Side-chain replacements in a minibinder against an AMP-binding enzyme C-terminal domain

The target was an AMP-binding enzyme C-terminal domain-containing protein from Bacteria candidate phyla.

Target sequence: METVIVQLEGVTGVCVYGVPDVKWGEAIKAVVEVKAGGRYTAQQVTDFVGSKIARFKRPHLVVFTDALPRTAEGAVDRDAVKAKFGASA

Starting binder: SSAELFREIRRDQREGQAAFRYVNQFGGTRQEMVLPEDGPDDLAAAARLLVFQLTELIASASRTIAIAAPRHRRRLRRIRRRARRMRRRLRRVA

Co-folded model of the target and the binder:
Amino acid sequence: METVIVQLEGVTGVCVYGVPDVKWGEAIKAVVEVKAGGRYTAQQVTDFVGSKIARFKRPHLVVFTDALPRTAEGAVDRDAVKAKFGASA
Amino acid sequence: SSAELFREIRRDQREGQAAFRYVNQFGGTRQEMVLPEDGPDDLAAAARLLVFQLTELIASASRTIAIAAPRHRRRLRRIRRRARRMRRRLRRVA
Repeated sequence: METVIVQLEGVTGVCVYGVPDVKWGEAIKAVVEVKAGGRYTAQQVTDFVGSKIARFKRPHLVVFTDALPRTAEGAVDRDAVKAKFGASA
Repeated sequence: SSAELFREIRRDQREGQAAFRYVNQFGGTRQEMVLPEDGPDDLAAAARLLVFQLTELIASASRTIAIAAPRHRRRLRRIRRRARRMRRRLRRVA
């Protein structure tokens, strides 16, 4: 899913992770970094994903940000993403 | 009946989606609910998904209240209160 979403023009980073969901104990949240001036809706992202992979593998919530947390090496910091964009239970 | 409860869930999904759109107008992190075309097959599964989405809405509304101009806080608090009420009802089904 991440490798598909990152193909969208202006998308500079993606972090997809599971949270508790209704069928398998996980729901899917996608955090999408879009460069300044880029604008997408969750529907546009979902439609693009559905055109490339099976539609049942769709995010249930889409978060848009201009900056994903990254490690010193420049990679997306998945733990920091979960901390910054997750709901505090 | 199950049909009535599914209709209520679909209505609550649309209300949650609209609430996210309102909260997004105040800057910060923009979030959107994805409404599944074929959603979960059973009532408890549908309720659990919406509980997840409403939990995220409540958190987003709370962050937005902290930064919003005072004239917007009453509506944001109302949105959060309604989301909490919906989530409480759905947890009984889930």

All structures and all effects of the replacements were predicted by computation, not measured.

1. Ala45 to Met, in the binder's second helix, ranked worse than the starting design. Alanine had made no consistent target contact, and the mutant could not be placed reliably on the target. The longer side chain may have lacked room.

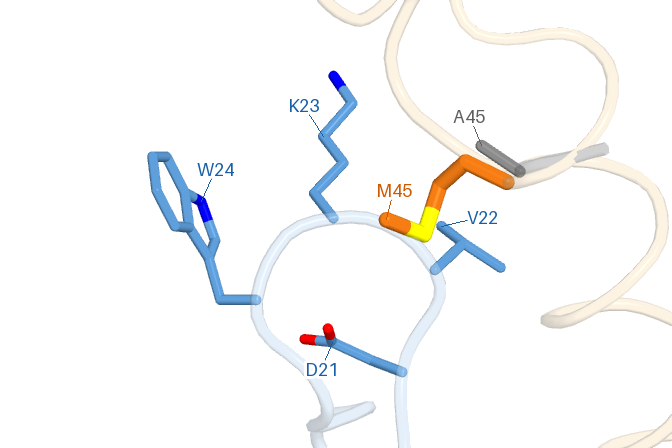
Ala45 to Met overlaid on the parent's pose near target Val22, Lys23 and Trp24, with the old side chain gray, the new one orange and target residues blue. In every panel, a dashed line is a polar contact in that particular model; the description keeps to bonds found in a majority of the models.

2. Arg63 to Ala underperformed in silico. This arginine, further along the same helix, had only grazed target Gly86, yet the mutant's binding position was uncertain. So slight a contact did not explain the result.

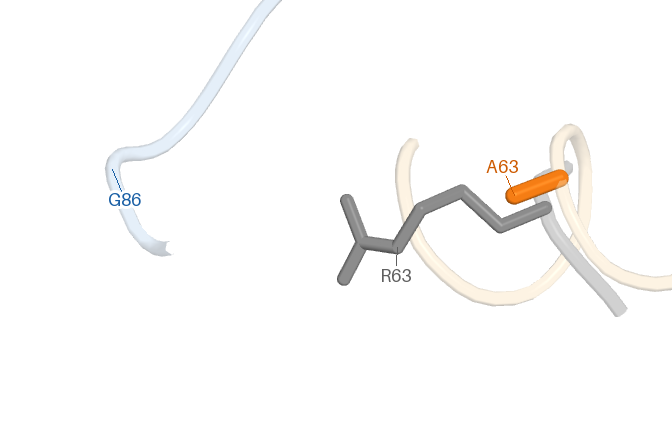
Arg63 to Ala near target Gly86.

3. Gln31 to Val was predicted to be strongly deleterious. Glutamine had rested against target Val63 from the binder's strand. Valine generally suits strands, but no dependable complex emerged to show what had changed.

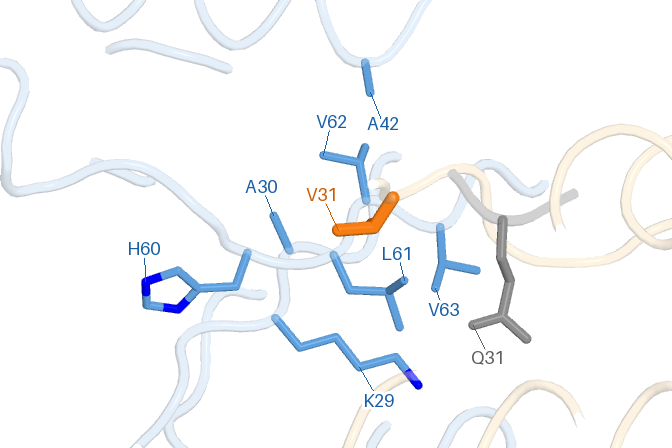
Gln31 to Val overlaid on the parent's pose near target Lys29, Leu61 and Val63.

4. Tyr22 to Glu, in the first helix, ranked far better and became the parent. Neither side chain held a steady target contact, although binder Val34 now packed against target Thr46. The benefit was presumably indirect, perhaps through the binder's own fold or charge.

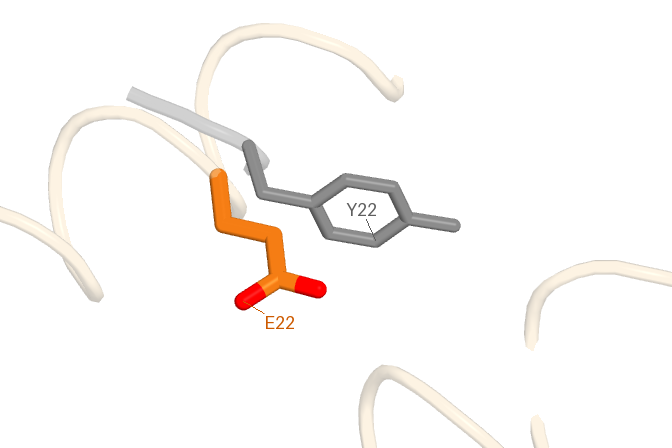
Tyr22 to Glu, with no target residue close enough to draw.

5. Gln53 to Val ranked below the parent. From the second helix, glutamine had hydrogen-bonded to the backbone of target His60; valine, lacking a polar group, packed against target Leu61 instead. Binder Val34 shifted from target Pro59 and His60 to Ala42, and binder Pro40 met target Trp24. The new packing apparently could not make up for what was lost.

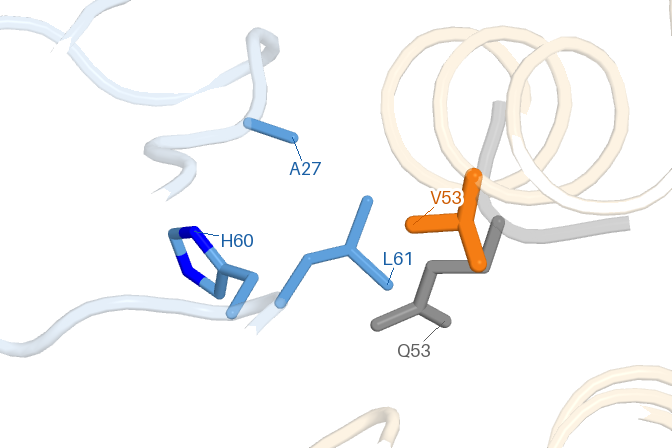
Gln53 to Val near target Ala27, His60 and Leu61.

6. Leu49 to Ser underperformed by a wide margin. Leucine, in the second helix, had lain against target His60, and the mutant had no reliable pose. A small polar side chain probably gave too little cover for the histidine ring.

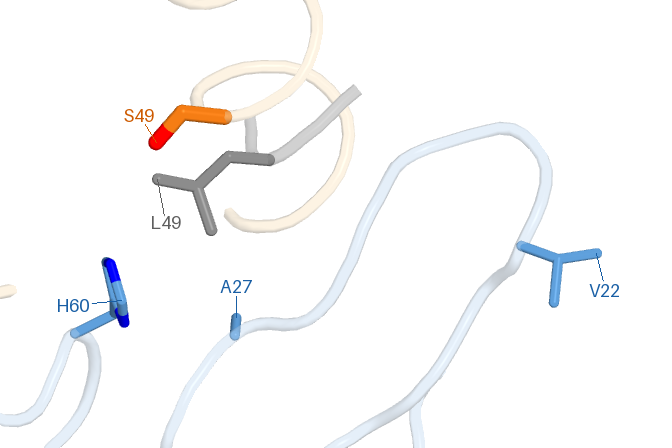
Leu49 to Ser near target Val22, Ala27 and His60.

7. Glu32 to Gln was predicted to be deleterious. This strand residue kept its backbone pairing with target Val62, its packing on Thr41 and Ala42 and its hydrogen bond to the Ala42 backbone, and it added contact with Phe64. Elsewhere, binder Arg30 traded its bond to target Tyr40 for a salt bridge with Asp66, and binder Glu56 bonded to target Ser88, while packing on target Phe85 and Ala87 loosened. Ala42 begins a target helix, where exposed backbone amides may favor a negative charge.

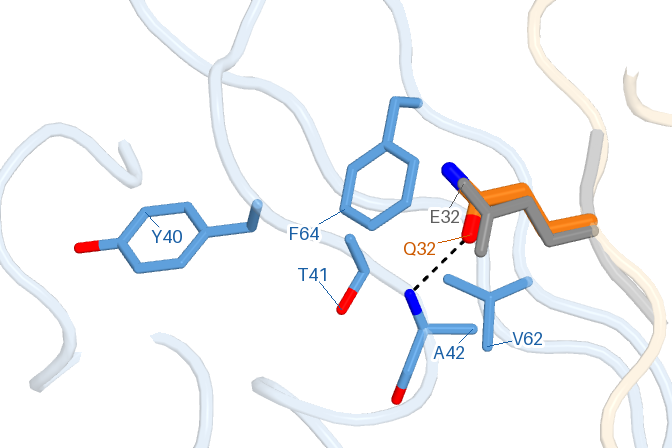
Glu32 to Gln near target Thr41, Ala42, Val62 and Phe64.

8. Arg30 to Met, in the loop before the strand, ranked worse. Backbone pairing with target Phe64 survived, but packing on that residue and the hydrogen bond to the target Tyr40 backbone did not. Methionine's side chain cannot donate such a bond, and a new contact between binder Arg48 and target Lys23 evidently did not compensate.

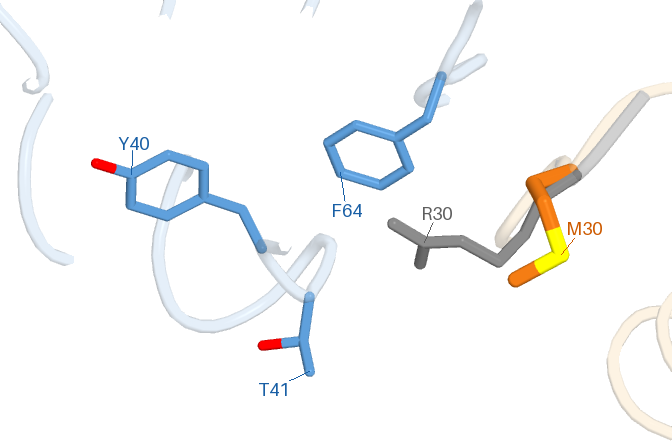
Arg30 to Met near target Tyr40, Thr41 and Phe64.

9. Met33 to Phe fell far below the parent in silico. Methionine had only brushed target His60 and Leu61, and the mutant could not be docked with confidence. A rigid ring may have crowded the middle of the binder's strand.

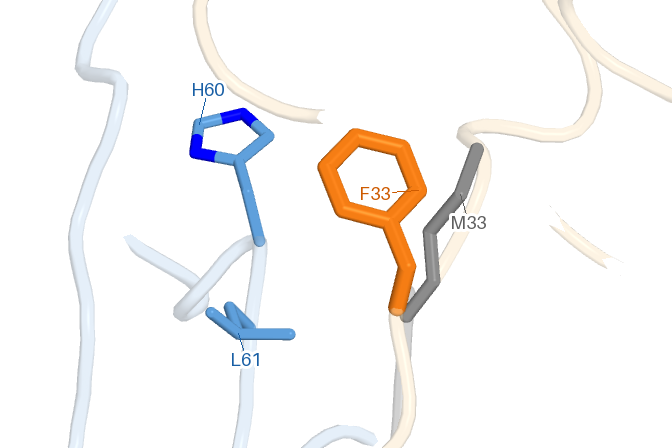
Met33 to Phe near target His60 and Leu61.

10. Gln31 to Val, now made alongside Glu22, outperformed the parent in silico and was carried forward. In this parent, glutamine had hydrogen-bonded to target Lys29 and packed on Leu61 and Val63; valine kept only Val63. Binder Val34 gained target Arg58, while binder Thr29 and Ala59 left target Phe85 and Ala87. Valine's preference for strands may have helped, but the contrast with mutant 3 showed that any benefit depended on the residue at position 22.

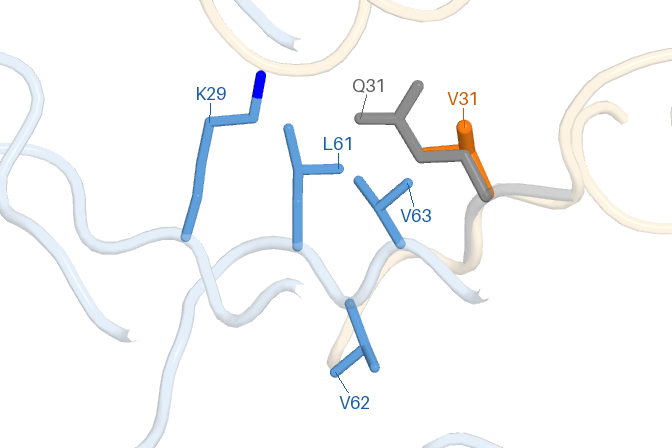
Gln31 to Val near target Lys29, Leu61 and Val63.

11. Glu56 to Arg was predicted to be highly deleterious. From the second helix, glutamate had formed a salt bridge with target Lys29, packed on Leu61 and Ala87, and hydrogen-bonded to the Ala87 backbone. The mutant had no trustworthy pose, plausibly because the reversed charge repelled the lysine.

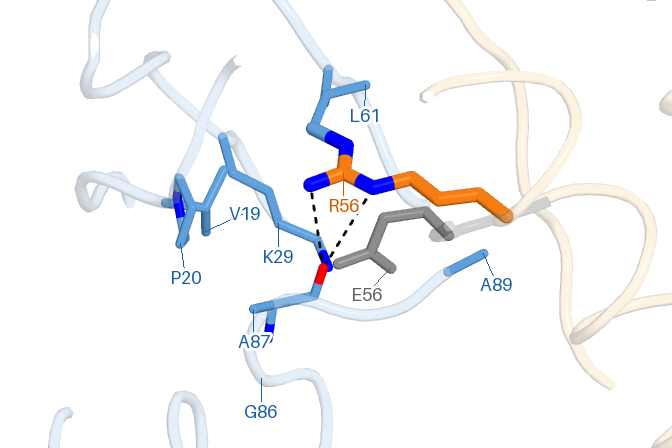
Glu56 to Arg near target Lys29, Leu61 and Ala87.

12. Leu35 to Ile was predicted to be neutral, and the parent was kept. This loop residue lost its backbone hydrogen bond to target Arg58. Binder Val34 and Glu37 also left Arg58, and Val34 left target Thr46, suggesting that these contacts contributed little.

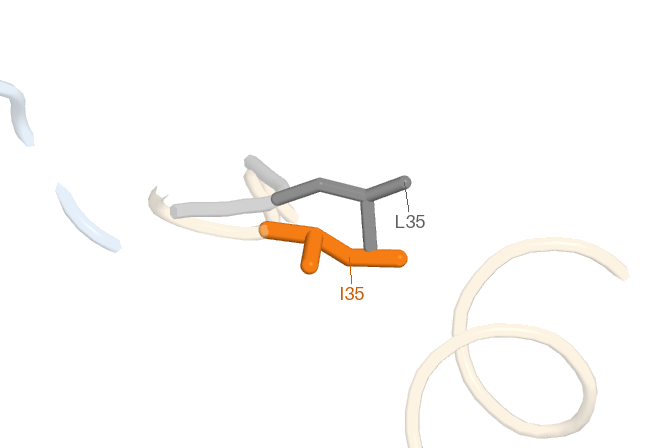
Leu35 to Ile, with no target residue within drawing range.

13. Glu32 to Val ranked far worse. Valine preserved the pairing with target Val62 and the packing on Ala42 and Phe64, but lost Thr41 and the hydrogen bond to the Ala42 backbone. Binder Val34 also left target Arg58. Together with mutant 7, this suggested that the start of the target helix preferred both a hydrogen-bond acceptor and a negative charge.

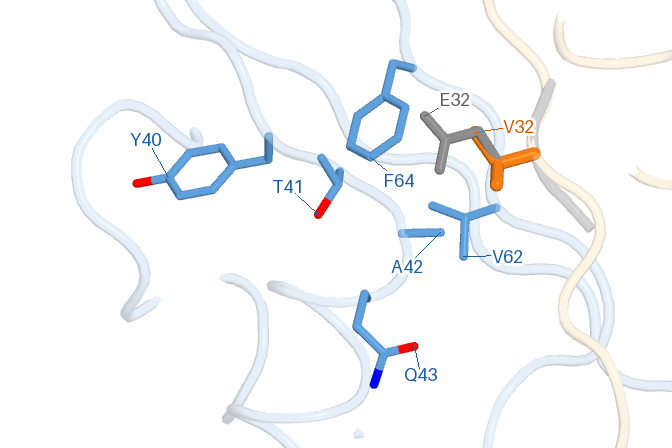
Glu32 to Val near target Thr41, Ala42, Val62 and Phe64.

14. Gln53 to Phe greatly underperformed the parent. No reliable complex was obtained. Like valine, phenylalanine could not supply the side-chain hydrogen bond to the target His60 backbone, and its bulk may have added to the cost.

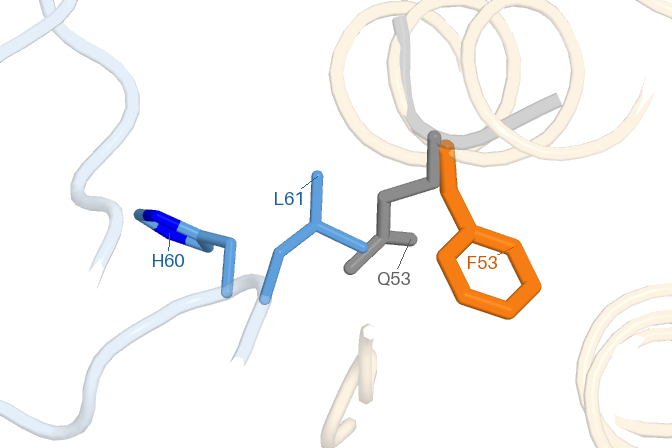
Gln53 to Phe overlaid on the parent's pose near target His60 and Leu61.

15. Arg30 to Leu was strongly deleterious in the predictions. As with methionine, only the backbone pairing with target Phe64 remained. Binder Thr29 regained target Phe85, and binder Val34 lost target Arg58. Arginine had sat near the like charge of target Arg39, but its bond to Tyr40 and packing on Phe64 apparently outweighed any repulsion.

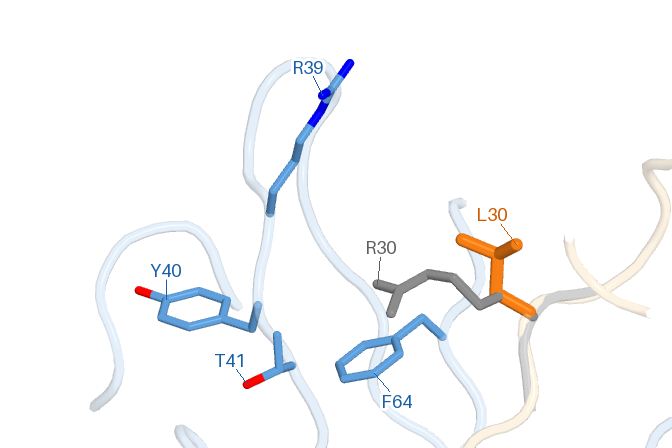
Arg30 to Leu near target Arg39, Tyr40 and Phe64.

16. Leu50 to Val ranked worse. Neither residue consistently touched the target. Binder Thr29 and Ala59 returned to target Phe85 and Ala87, and binder Val34 left target Arg58, none of which clearly explained the result. Valine, a poorer helix former, may have weakened the second helix.

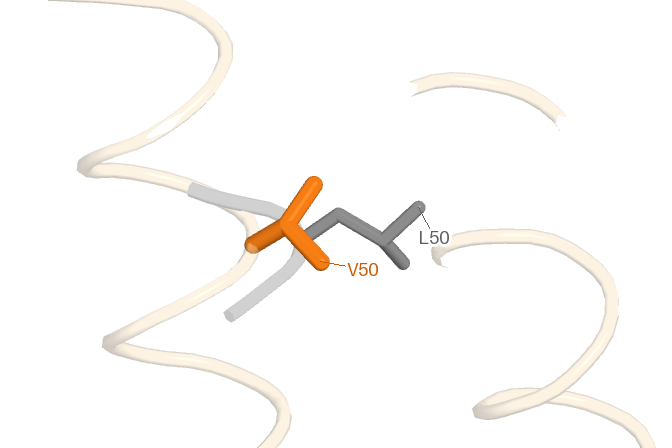
Leu50 to Val, with no target residue near enough to show.

17. Phe52 to Trp underperformed heavily in silico. From the second helix, phenylalanine had sat on a hydrophobic patch formed by target Val19, Ala27 and Leu61. The mutant's placement was uncertain, perhaps because the larger ring did not fit.

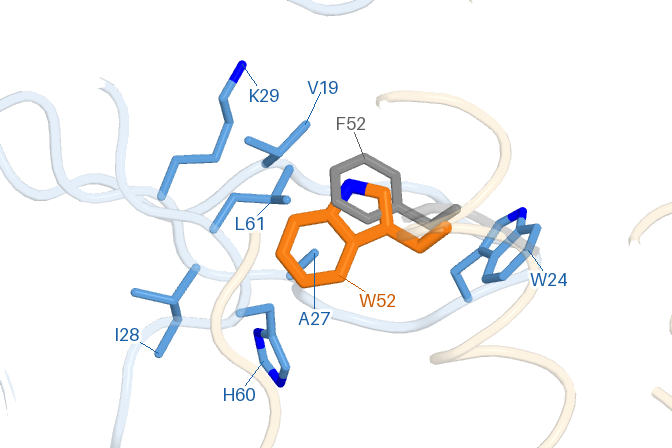
Phe52 to Trp overlaid on the parent's pose near target Val19, Ala27 and Leu61.

The best design was mutant 10, carrying Tyr22 to Glu and Gln31 to Val. It ranked far better than the start, and its interface was predicted with confidence.

Final binder: SSAELFREIRRDQREGQAAFREVNQFGGTRVEMVLPEDGPDDLAAAARLLVFQLTELIASASRTIAIAAPRHRRRLRRIRRRARRMRRRLRRVA

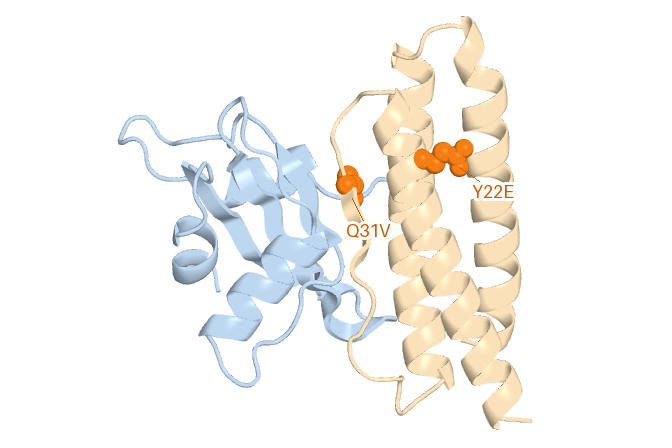
The final complex, with the target pale blue, the binder pale orange and the side chains that differ from the start as orange spheres.

The predictions favored a binder whose residues 30, 32 and 34 paired through their backbones with target Phe64, Val62 and His60. Along this stretch, they preferred arginine at 30 to reach the target Tyr40 backbone, glutamate at 32 to meet the helix beginning at target Ala42, and flexible methionine over phenylalanine at 33. Valine at 31, against target Val63, was favored only in the design with glutamate at 22, away from the interface.

On the binder's second helix, they favored hydrophobic Leu49 against target His60, aromatic Phe52 on the Val19, Ala27 and Leu61 patch, polar Gln53 at the His60 backbone, and acidic Glu56 opposite target Lys29. They argued against hydrophobic replacements at 30, 32 or 53, added bulk at 33, 45 or 52, a small polar residue at 49 and a positive charge at 56. Leu50 and Arg63 were also better left unchanged in silico, despite having little or no contact with the target.